# Fitting a helical minibinder to a signal-transducing histidine kinase

A surface that mixes hydrocarbon with charge makes competing demands on a binder, which must cover the nonpolar side chains without leaving polar groups buried and unpaired. The site on this signal-transducing histidine kinase posed that problem for a 65-residue minibinder. All structures and binding effects described here were computed, and none was measured.

Target sequence: MEDKYFYRKIIDEIPLPVYVFQDGDLMFFNQAFVEYSRYNRDELKGVNFLDLIHPAYRDTLVAQTRLALSGQHKNLPPEPEIQVLRKNGEARWVRISPRIIEYNGQPAVLGVVADVTEYKHS

Starting binder: MSEEEELEEIARKLRDIIHRLMEFFVGIGNNDDEPPEFEPFMSSILQEMIADLLKKLLRLAEKKQ

A model of the two together, with the target as the first chain:
């Protein structure tokens, strides 16, 4: 029983983008992430995660990630809505639900993404 | 509860959430090639549930490595 294959299969069935971020790298991403980003899998293997974030929101994401990894939840703002970039340059509003996990024996961030562009008016 | 039973329960819950999400997409009549956009309130609830279940799932998978 190869639990890694089992877990990948069910995670690929989730219709929301899922990723694991560690040390600046995308360590894992599901099929919905691939389709949402408009990149193919080979392109995503070499991408810097921050390049997928609209430049205006990179500092916000970095600050939130640092607070989450430090365990300082009392200083976290409400779940922010940020902009991300598809390969074609299209900006989309998303909400990310981060969780701190252990991945390959080290801290990492698991993210689940929901597109909220339809509900933005500014 | 054994680890195997816990894994099976998590997988069942994830599949239930996936099924509800797919019914939501079909129920709004989206015929585009693009995935439908998710309502903010529904997104928040299901998104958090998925994130929590995935955290548990990956913790158990890491233990087996």
């Amino acid at each position: 029983m190869e639990d890694k294959y089992f877990y990948r299969k069910i995670i690929d069935e989730i219709p929301l983008p899922v990723y694991v971020f560690q040390d600046g790298d995308l360590m894992f991403f599901n099929q919905a992430f691939v389709e949402y980003s408009r990149y193919n899998r080979d392109e995503l293997k070499g991408v810097n995660f921050l390049d997928l974030i609209h430049p205006a929101y990179r500092d916000t994401l970095v600050a939130q990630t640092r607070l989450a990894l430090s365990g300082q939840h009392k200083n976290l703002p409400p779940e922010p809505e940020i902009q991300v970039l598809r390969k074609n340059g299209e900006a989309r509003w998303v909400r990310i639900s981060p969780r701190i996990i252990e991945y390959n024996g080290q801290p990492a961030v698991l993210g689940v993404v929901a597109d909220v562009t339809e509900y933005k008016h500014s | 509860m054994s680890e195997e039973e816990e894994l099976e329960e998590i997988a069942r819950k994830l599949r239930d959430i996936i099924h509800r999400l797919m019914e939501f997409f079909v129920g709004i009549g989206n015929n585009d090639d693009e995935p439908p956009e998710f309502e903010p309130f529904m997104s928040s609830i299901l998104q958090e549930m998925i994130a929590d279940l995935l955290k548990k799932l990956l913790r158990l998978a890491e233990k087996k490595q």

The binder's first helix lay along target I10, E13, I14 and P15. Its second crossed a sheet where nonpolar target L110 and V112 bordered polar R95, S97 and R99. Each mutant was built on, and compared with, the best design so far, called the incumbent. Residues belong to the binder unless assigned to the target.

## 1. L21->K/P40->A/S44->E/E48->M

L21->K/P40->A/S44->E/E48->M gave a large predicted loss and could not be placed reliably. In the incumbent, L21 rested on target P15, P40 met target Y119, and E48 bonded to target S97 and R99. Putting charge on a nonpolar contact and methionine in a polar patch may both have hurt, but the effects could not be separated.

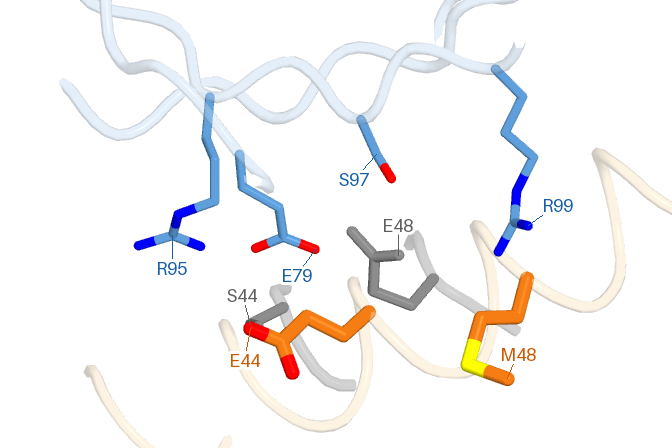
E48->M and S44->E near target E79, R95, S97 and R99, with old side chains gray, new ones orange and target residues blue. Here and below, any dashes link polar atoms that lie close in one sampled model; the description keeps to bonds found in a majority of the models.

## 2. Q47->I/I50->H/A51->Y/K64->V

Q47->I/I50->H/A51->Y/K64->V greatly underperformed in silico, leaving no dependable model of the complex. Q47 had hydrogen-bonded to target S97 and the sheet's backbone, which an isoleucine side chain cannot do. I50 and A51 had lain against target V112, where polar histidine and bulky tyrosine plausibly fitted poorly.

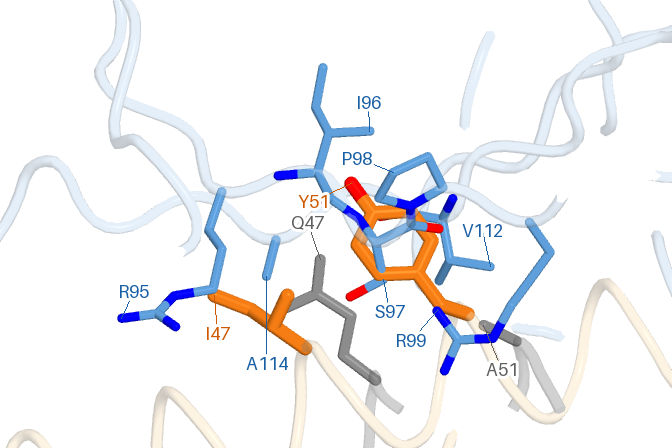
Q47->I and A51->Y, laid onto the earlier pose, with target R95, S97, R99 and V112.

## 3. R15->I/E48->Y

The predicted effect of R15->I/E48->Y was strongly negative, and the binder's position became uncertain. R15 had formed a salt bridge with target E13, and E48 another with target R99. A large uncharged ring may have suited the polar surroundings of position 48 badly; the result did not establish that either bridge was needed.

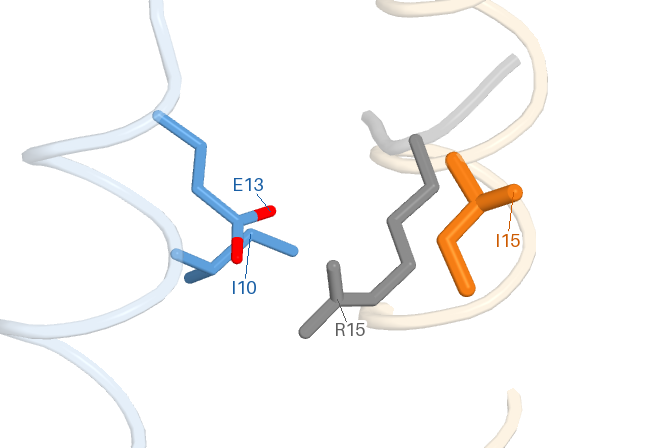
R15->I, laid onto the earlier pose, beside target I10 and E13.

## 4. E37->D/E39->Q

E37->D/E39->Q was roughly level with the incumbent by the score and was not retained. Near the start of the second helix, E37 had paired with target R92 while lying close to acidic target D115 and E118, and E39 had touched target Y119. Neither replacement kept a stable contact, suggesting that those interactions had contributed little on balance.

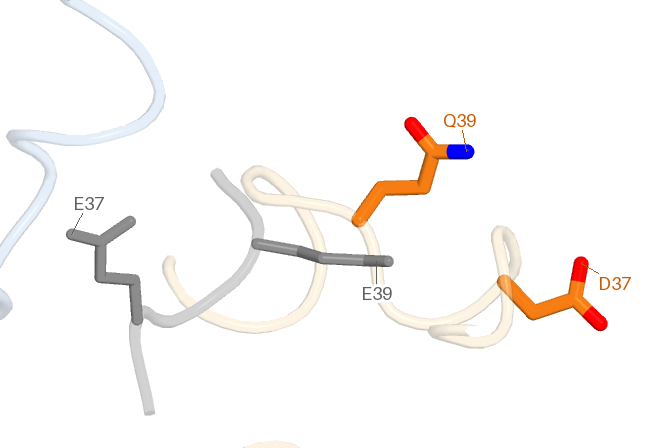
E37->D and E39->Q, with the old binder laid onto the new pose and no target residue near enough to draw.

## 5. E37->N/L58->F/A61->G/E62->H

E37->N/L58->F/A61->G/E62->H was far inferior by the score and yielded no trustworthy placement. A61 had sat against target Y7, and E62 had hydrogen-bonded to the backbone of target N104 and G105. Glycine could have loosened the end of the second helix, although no single mutation could be blamed.

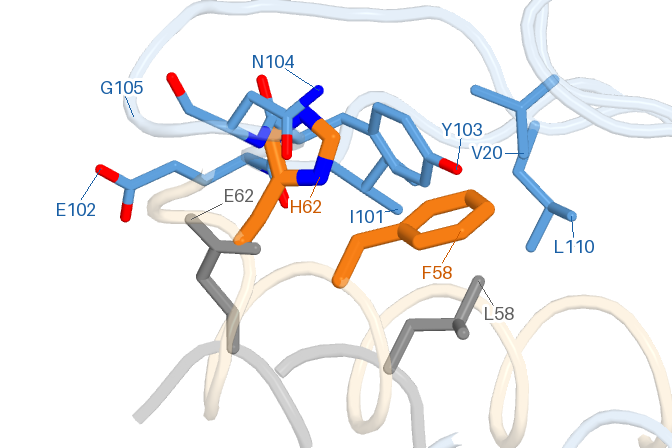
E62->H and L58->F, laid onto the earlier pose, with target V20, I101, Y103, N104 and G105.

## 6. L58->F

L58->F alone brought a predicted gain and became the incumbent. Late in the second helix, leucine had only grazed target I11, V20, I101 and L110. Phenylalanine packed against all of these and also reached target F28 and Y103, apparently filling a hydrophobic pocket too roomy for leucine. The previous loss therefore seemed to require the accompanying mutations.

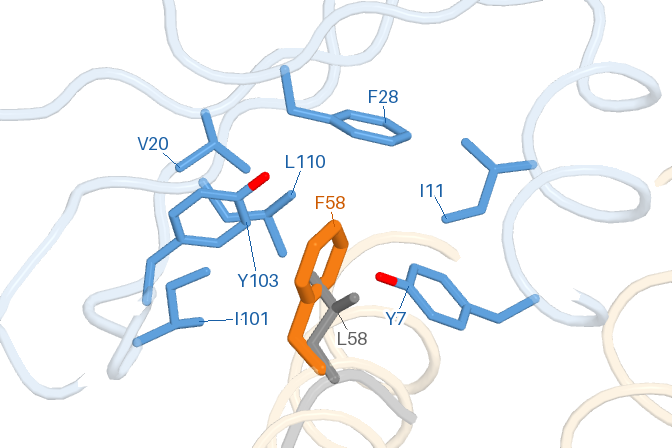
L58->F among target I11, V20, F28, I101, Y103 and L110.

## 7. P40->L/S43->L

P40->L/S43->L outperformed the incumbent in silico, and both mutations were carried forward. L40 kept proline's contact with target Y119 and added target V116, while L43 settled on target A114 where serine had merely brushed target R95. Elsewhere, F25 reached target L16 and E39 hydrogen-bonded to target Y119. Wider nonpolar coverage and leucine's preference for helices were both plausible causes.

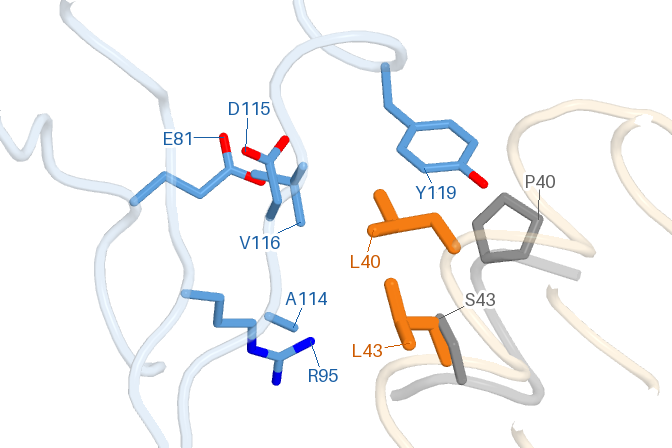
P40->L and S43->L with target R95, A114, V116 and Y119.

## 8. E48->R/E62->A

E48->R/E62->A had an essentially neutral predicted effect and was set aside. R48 exchanged glutamate's bonds to target S97 and R99 for a salt bridge with target E79, so this patch offered a partner to either charge. A62 gave up the hydrogen bonds to target N104 and G105 but still touched target E102, suggesting that those bonds were dispensable or compensated.

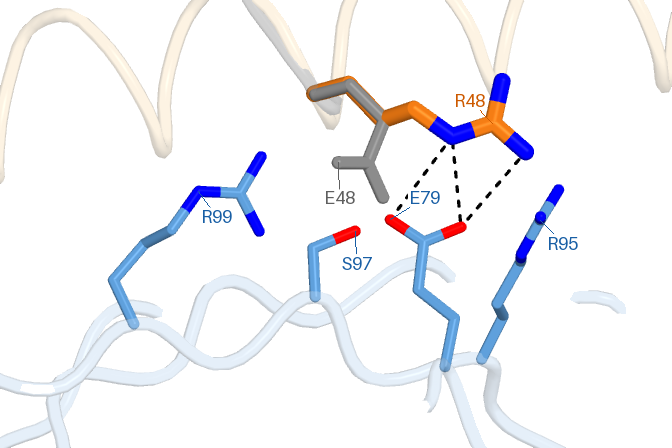
E48->R near target E79, R95, S97 and R99.

## 9. A61->K/K64->A

A large predicted loss followed A61->K/K64->A. Alanine 61 had fitted against target Y7, whereas lysine only skimmed target Y103, and A64 lost the salt bridge with target D3. F58 also parted from target I11, and L40 from target Y119. A long, charged side chain at 61 may have unseated the helix, though the pair did not isolate that effect.

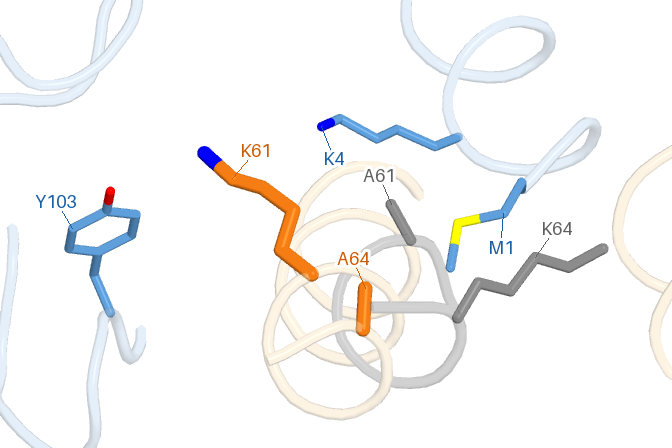
K64->A and A61->K with target M1, K4 and Y103, the old binder laid onto the new pose.

## 10. A11->L/I45->Y/K56->R/K64->A

A11->L/I45->Y/K56->R/K64->A was superior by the score and became the incumbent. On the first helix, L11 covered target F6 and I10, where alanine had scarcely reached the latter. Positions 45 and 56 made no lasting contact before or after, so the new hydrophobic packing was the likeliest explanation, though unproven. The gain came despite losing the salt bridges from K64 to target D3 and from R15 to target E13, which cast further suspicion on K61 in the preceding mutant.

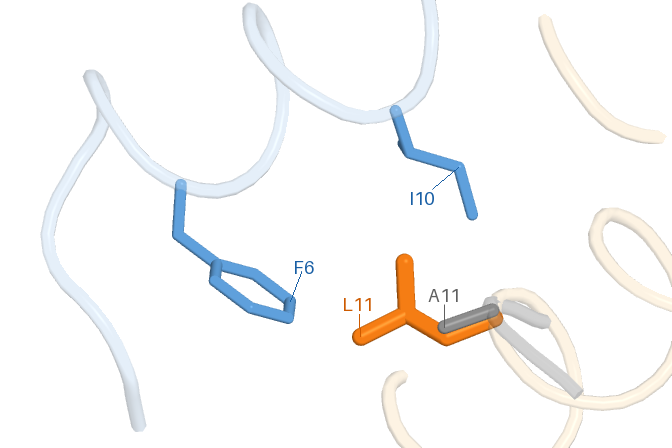
A11->L beside target F6 and I10.

## 11. R15->E

R15->E performed about as well as the incumbent in silico and was not adopted. Arginine and glutamate both made only glancing contact with target I10. With the bridge to target E13 already gone, reversing the charge apparently had little to disturb.

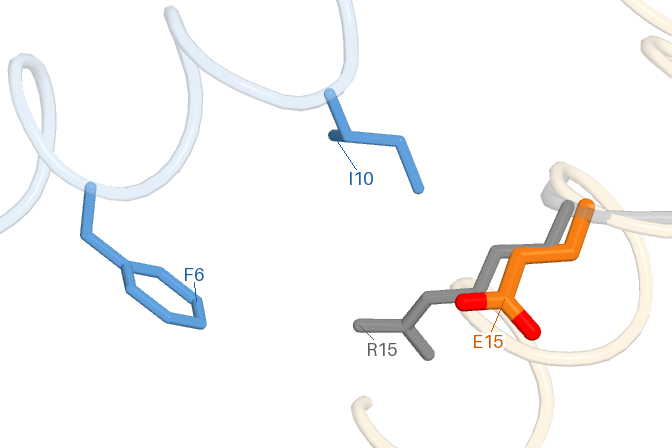
R15->E near target F6 and I10.

## 12. E4->L/L7->P/L11->N/L54->G

For E4->L/L7->P/L11->N/L54->G, the predicted effect was sharply negative. L54 had nestled among target I11, I14, V18 and L110, and glycine surrendered nearly all that packing. N11 likewise hardly reached target F6 and I10. The binder shifted, drawing M22 and F25 off target P15. Lost hydrophobic burial was a likely cause, perhaps compounded by proline and glycine weakening the helices.

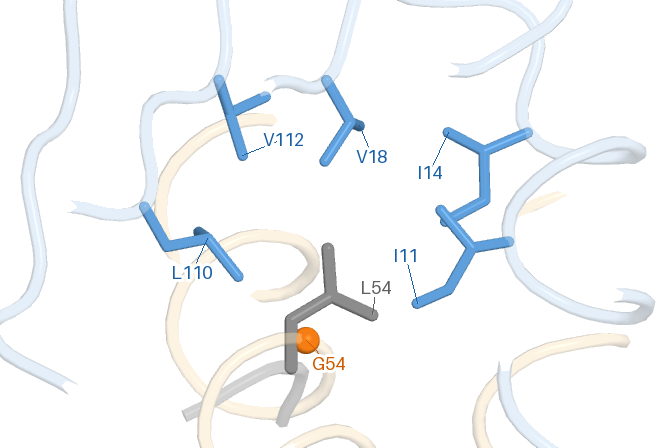
L54->G among target I11, I14, V18, L110 and V112.

## 13. L7->I/E48->R

L7->I/E48->R produced no appreciable predicted change, and the incumbent stood. Neither residue at position 7 engaged the target consistently. R48 again left target S97 and R99 to pair with target E79, supporting the view that these polar arrangements were of similar value.

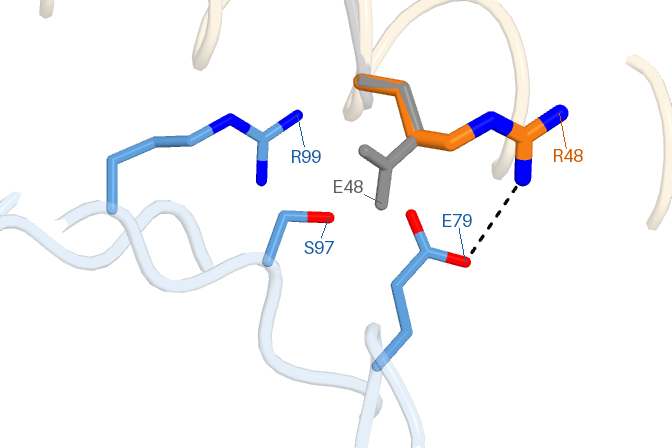
E48->R with target E79, S97 and R99.

## 14. K55->A

By the score, K55->A was about even with the incumbent, so lysine stayed. It had lain along target R99 and I101 and hydrogen-bonded to the backbone of target I100, while alanine retained only the R99 contact. The extra interactions may have just repaid the cost of ordering and desolvating a flexible, charged side chain.

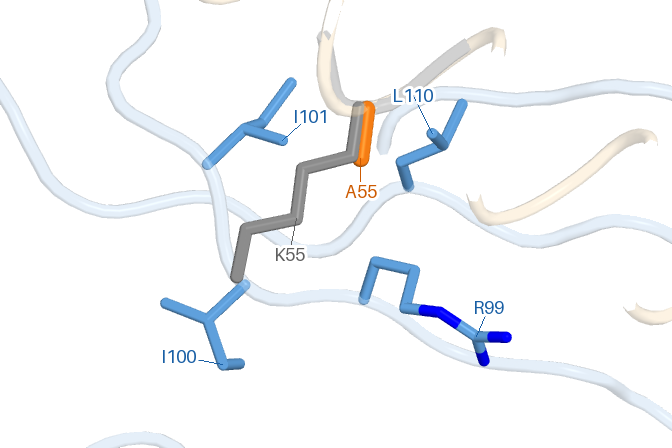
K55->A beside target R99, I100, I101 and L110.

## 15. E48->D

E48->D was effectively neutral in silico and was not kept. The shorter acid preserved the hydrogen bonds to target S97 and R99 but moved its salt bridge from target R99 to R95. Neighbouring Q47 also traded a hydrogen bond from target S97 to R95. The polar network seemed able to rearrange at little cost.

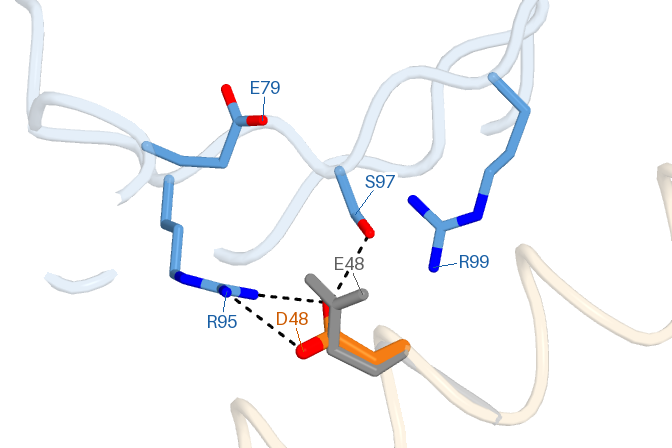
E48->D near target E79, R95, S97 and R99.

## 16. P36->K/S44->L

P36->K/S44->L gave neither a clear predicted gain nor a loss, leaving the incumbent in place. K36 leaned on target Y119, which proline had only brushed. L44 replaced serine's hydrogen bond to target R95 with packing against the same residue, possibly an even exchange.

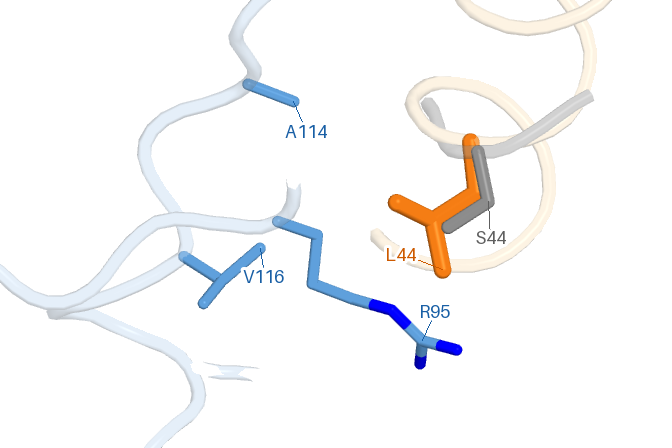
S44->L with target R95, A114 and V116.

## 17. E4->D/P36->K

The predicted effect of E4->D/P36->K was negligible, and neither mutation was retained. Position 4 had no persistent target partner with either acid. K36, at the beginning of the second helix, again met target Y119, a contact that appeared to add little.

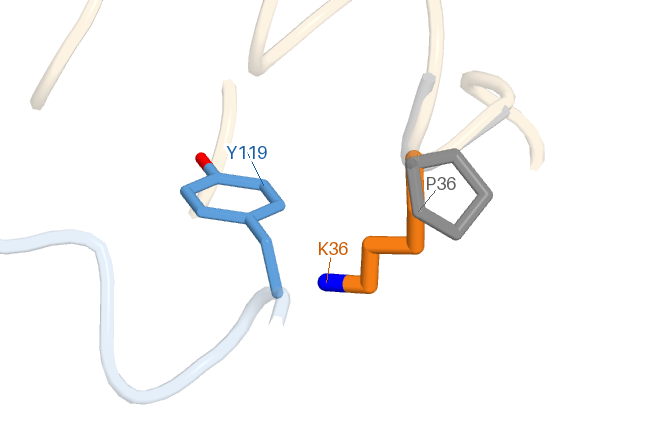
P36->K beside target Y119.

## 18. L7->V/L14->I/Q47->S/E62->F

L7->V/L14->I/Q47->S/E62->F underperformed in silico. Q47 had packed against target L16, S97, V112 and A114 while hydrogen-bonding to target S97 and the backbone of target R95 and V112. The shorter serine lost those bonds and most of the packing. F62 left the target loop at N104 and G105 for target K4, V7 touched target Y7, and binder position 14 switched from target I10 to target I14. Losing glutamine's reach was a plausible cause, but it was not isolated.

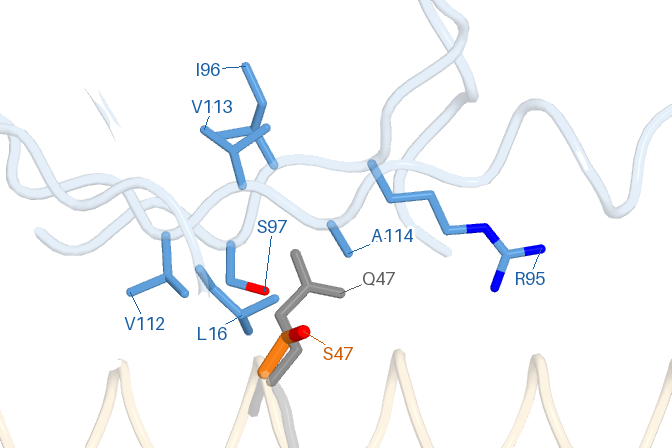
Q47->S among target L16, R95, S97, V112 and A114.

## 19. L14->W/M22->V/L54->V/L57->M

L14->W/M22->V/L54->V/L57->M was markedly inferior by the score, with no reliable bound arrangement. In the incumbent, L14 covered target I10, M22 met target P15, and L54 and L57 shared target I11. Every replacement remained hydrophobic, so this large loss suggested that shape mattered too. Tryptophan might have crowded the interface, while valine reaches less far and favors helices less.

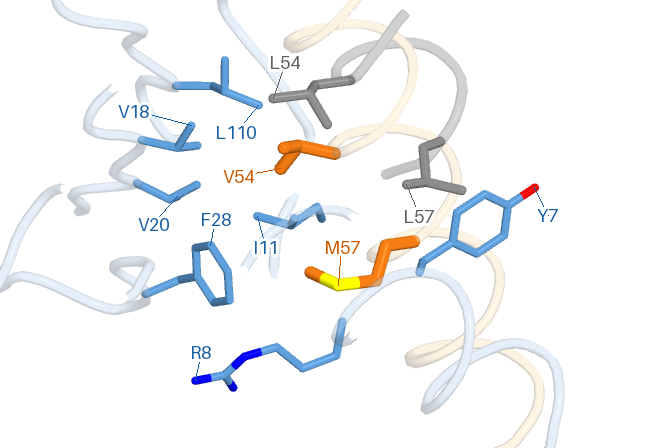
L54->V and L57->M, laid onto the earlier pose, with target Y7, I11, V18 and L110.

## What the predictions favored

The best design was mutant 10, which carried A11->L/P40->L/S43->L/I45->Y/K56->R/L58->F/K64->A relative to the start. It far outperformed the starting binder in silico, and its interface was modelled with confidence.

Final binder: MSEEEELEEILRKLRDIIHRLMEFFVGIGNNDDEPPEFELFMLSYLQEMIADLLKRLFRLAEKAQ

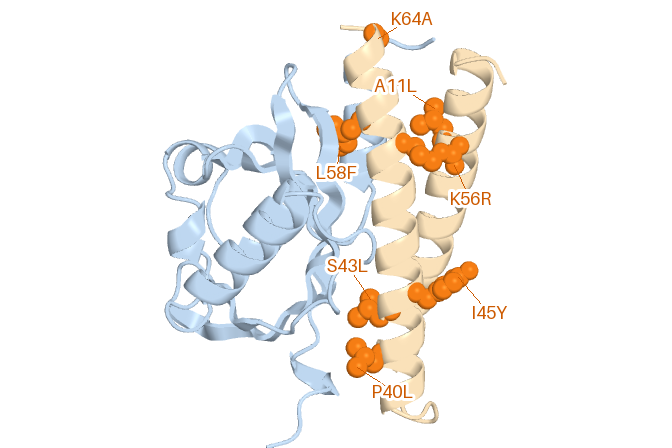
The final complex, with the target pale blue, the binder pale orange and side chains that differ from the start as orange spheres.

The predictions chiefly favored well-fitted hydrophobic side chains. The clearest case was phenylalanine at 58, in the pocket lined by target I11, V20, F28, I101, Y103 and L110. I50, L54 and L57 continued that surface, while L14, I18, L21, M22 and F25 covered the target between I10 and L16. Leucines at 11, 40 and 43 extended the coverage, although each arrived with other mutations.

Against the polar part of the sheet, the predictions favored keeping glutamine at 47 and a charged residue at 48, where glutamate, aspartate and arginine served similarly. Small side chains appeared to suit 51 and 61. Positions 36, 37, 39 and 55 tolerated some change, and the salt bridges from 15 and 64 seemed expendable.

The changes to avoid, all inferred from combined mutants, were shortening L54, replacing Q47, enlarging A51 or A61, placing a large uncharged residue at 48, and introducing polar residues, glycine or proline into the nonpolar faces of the helices.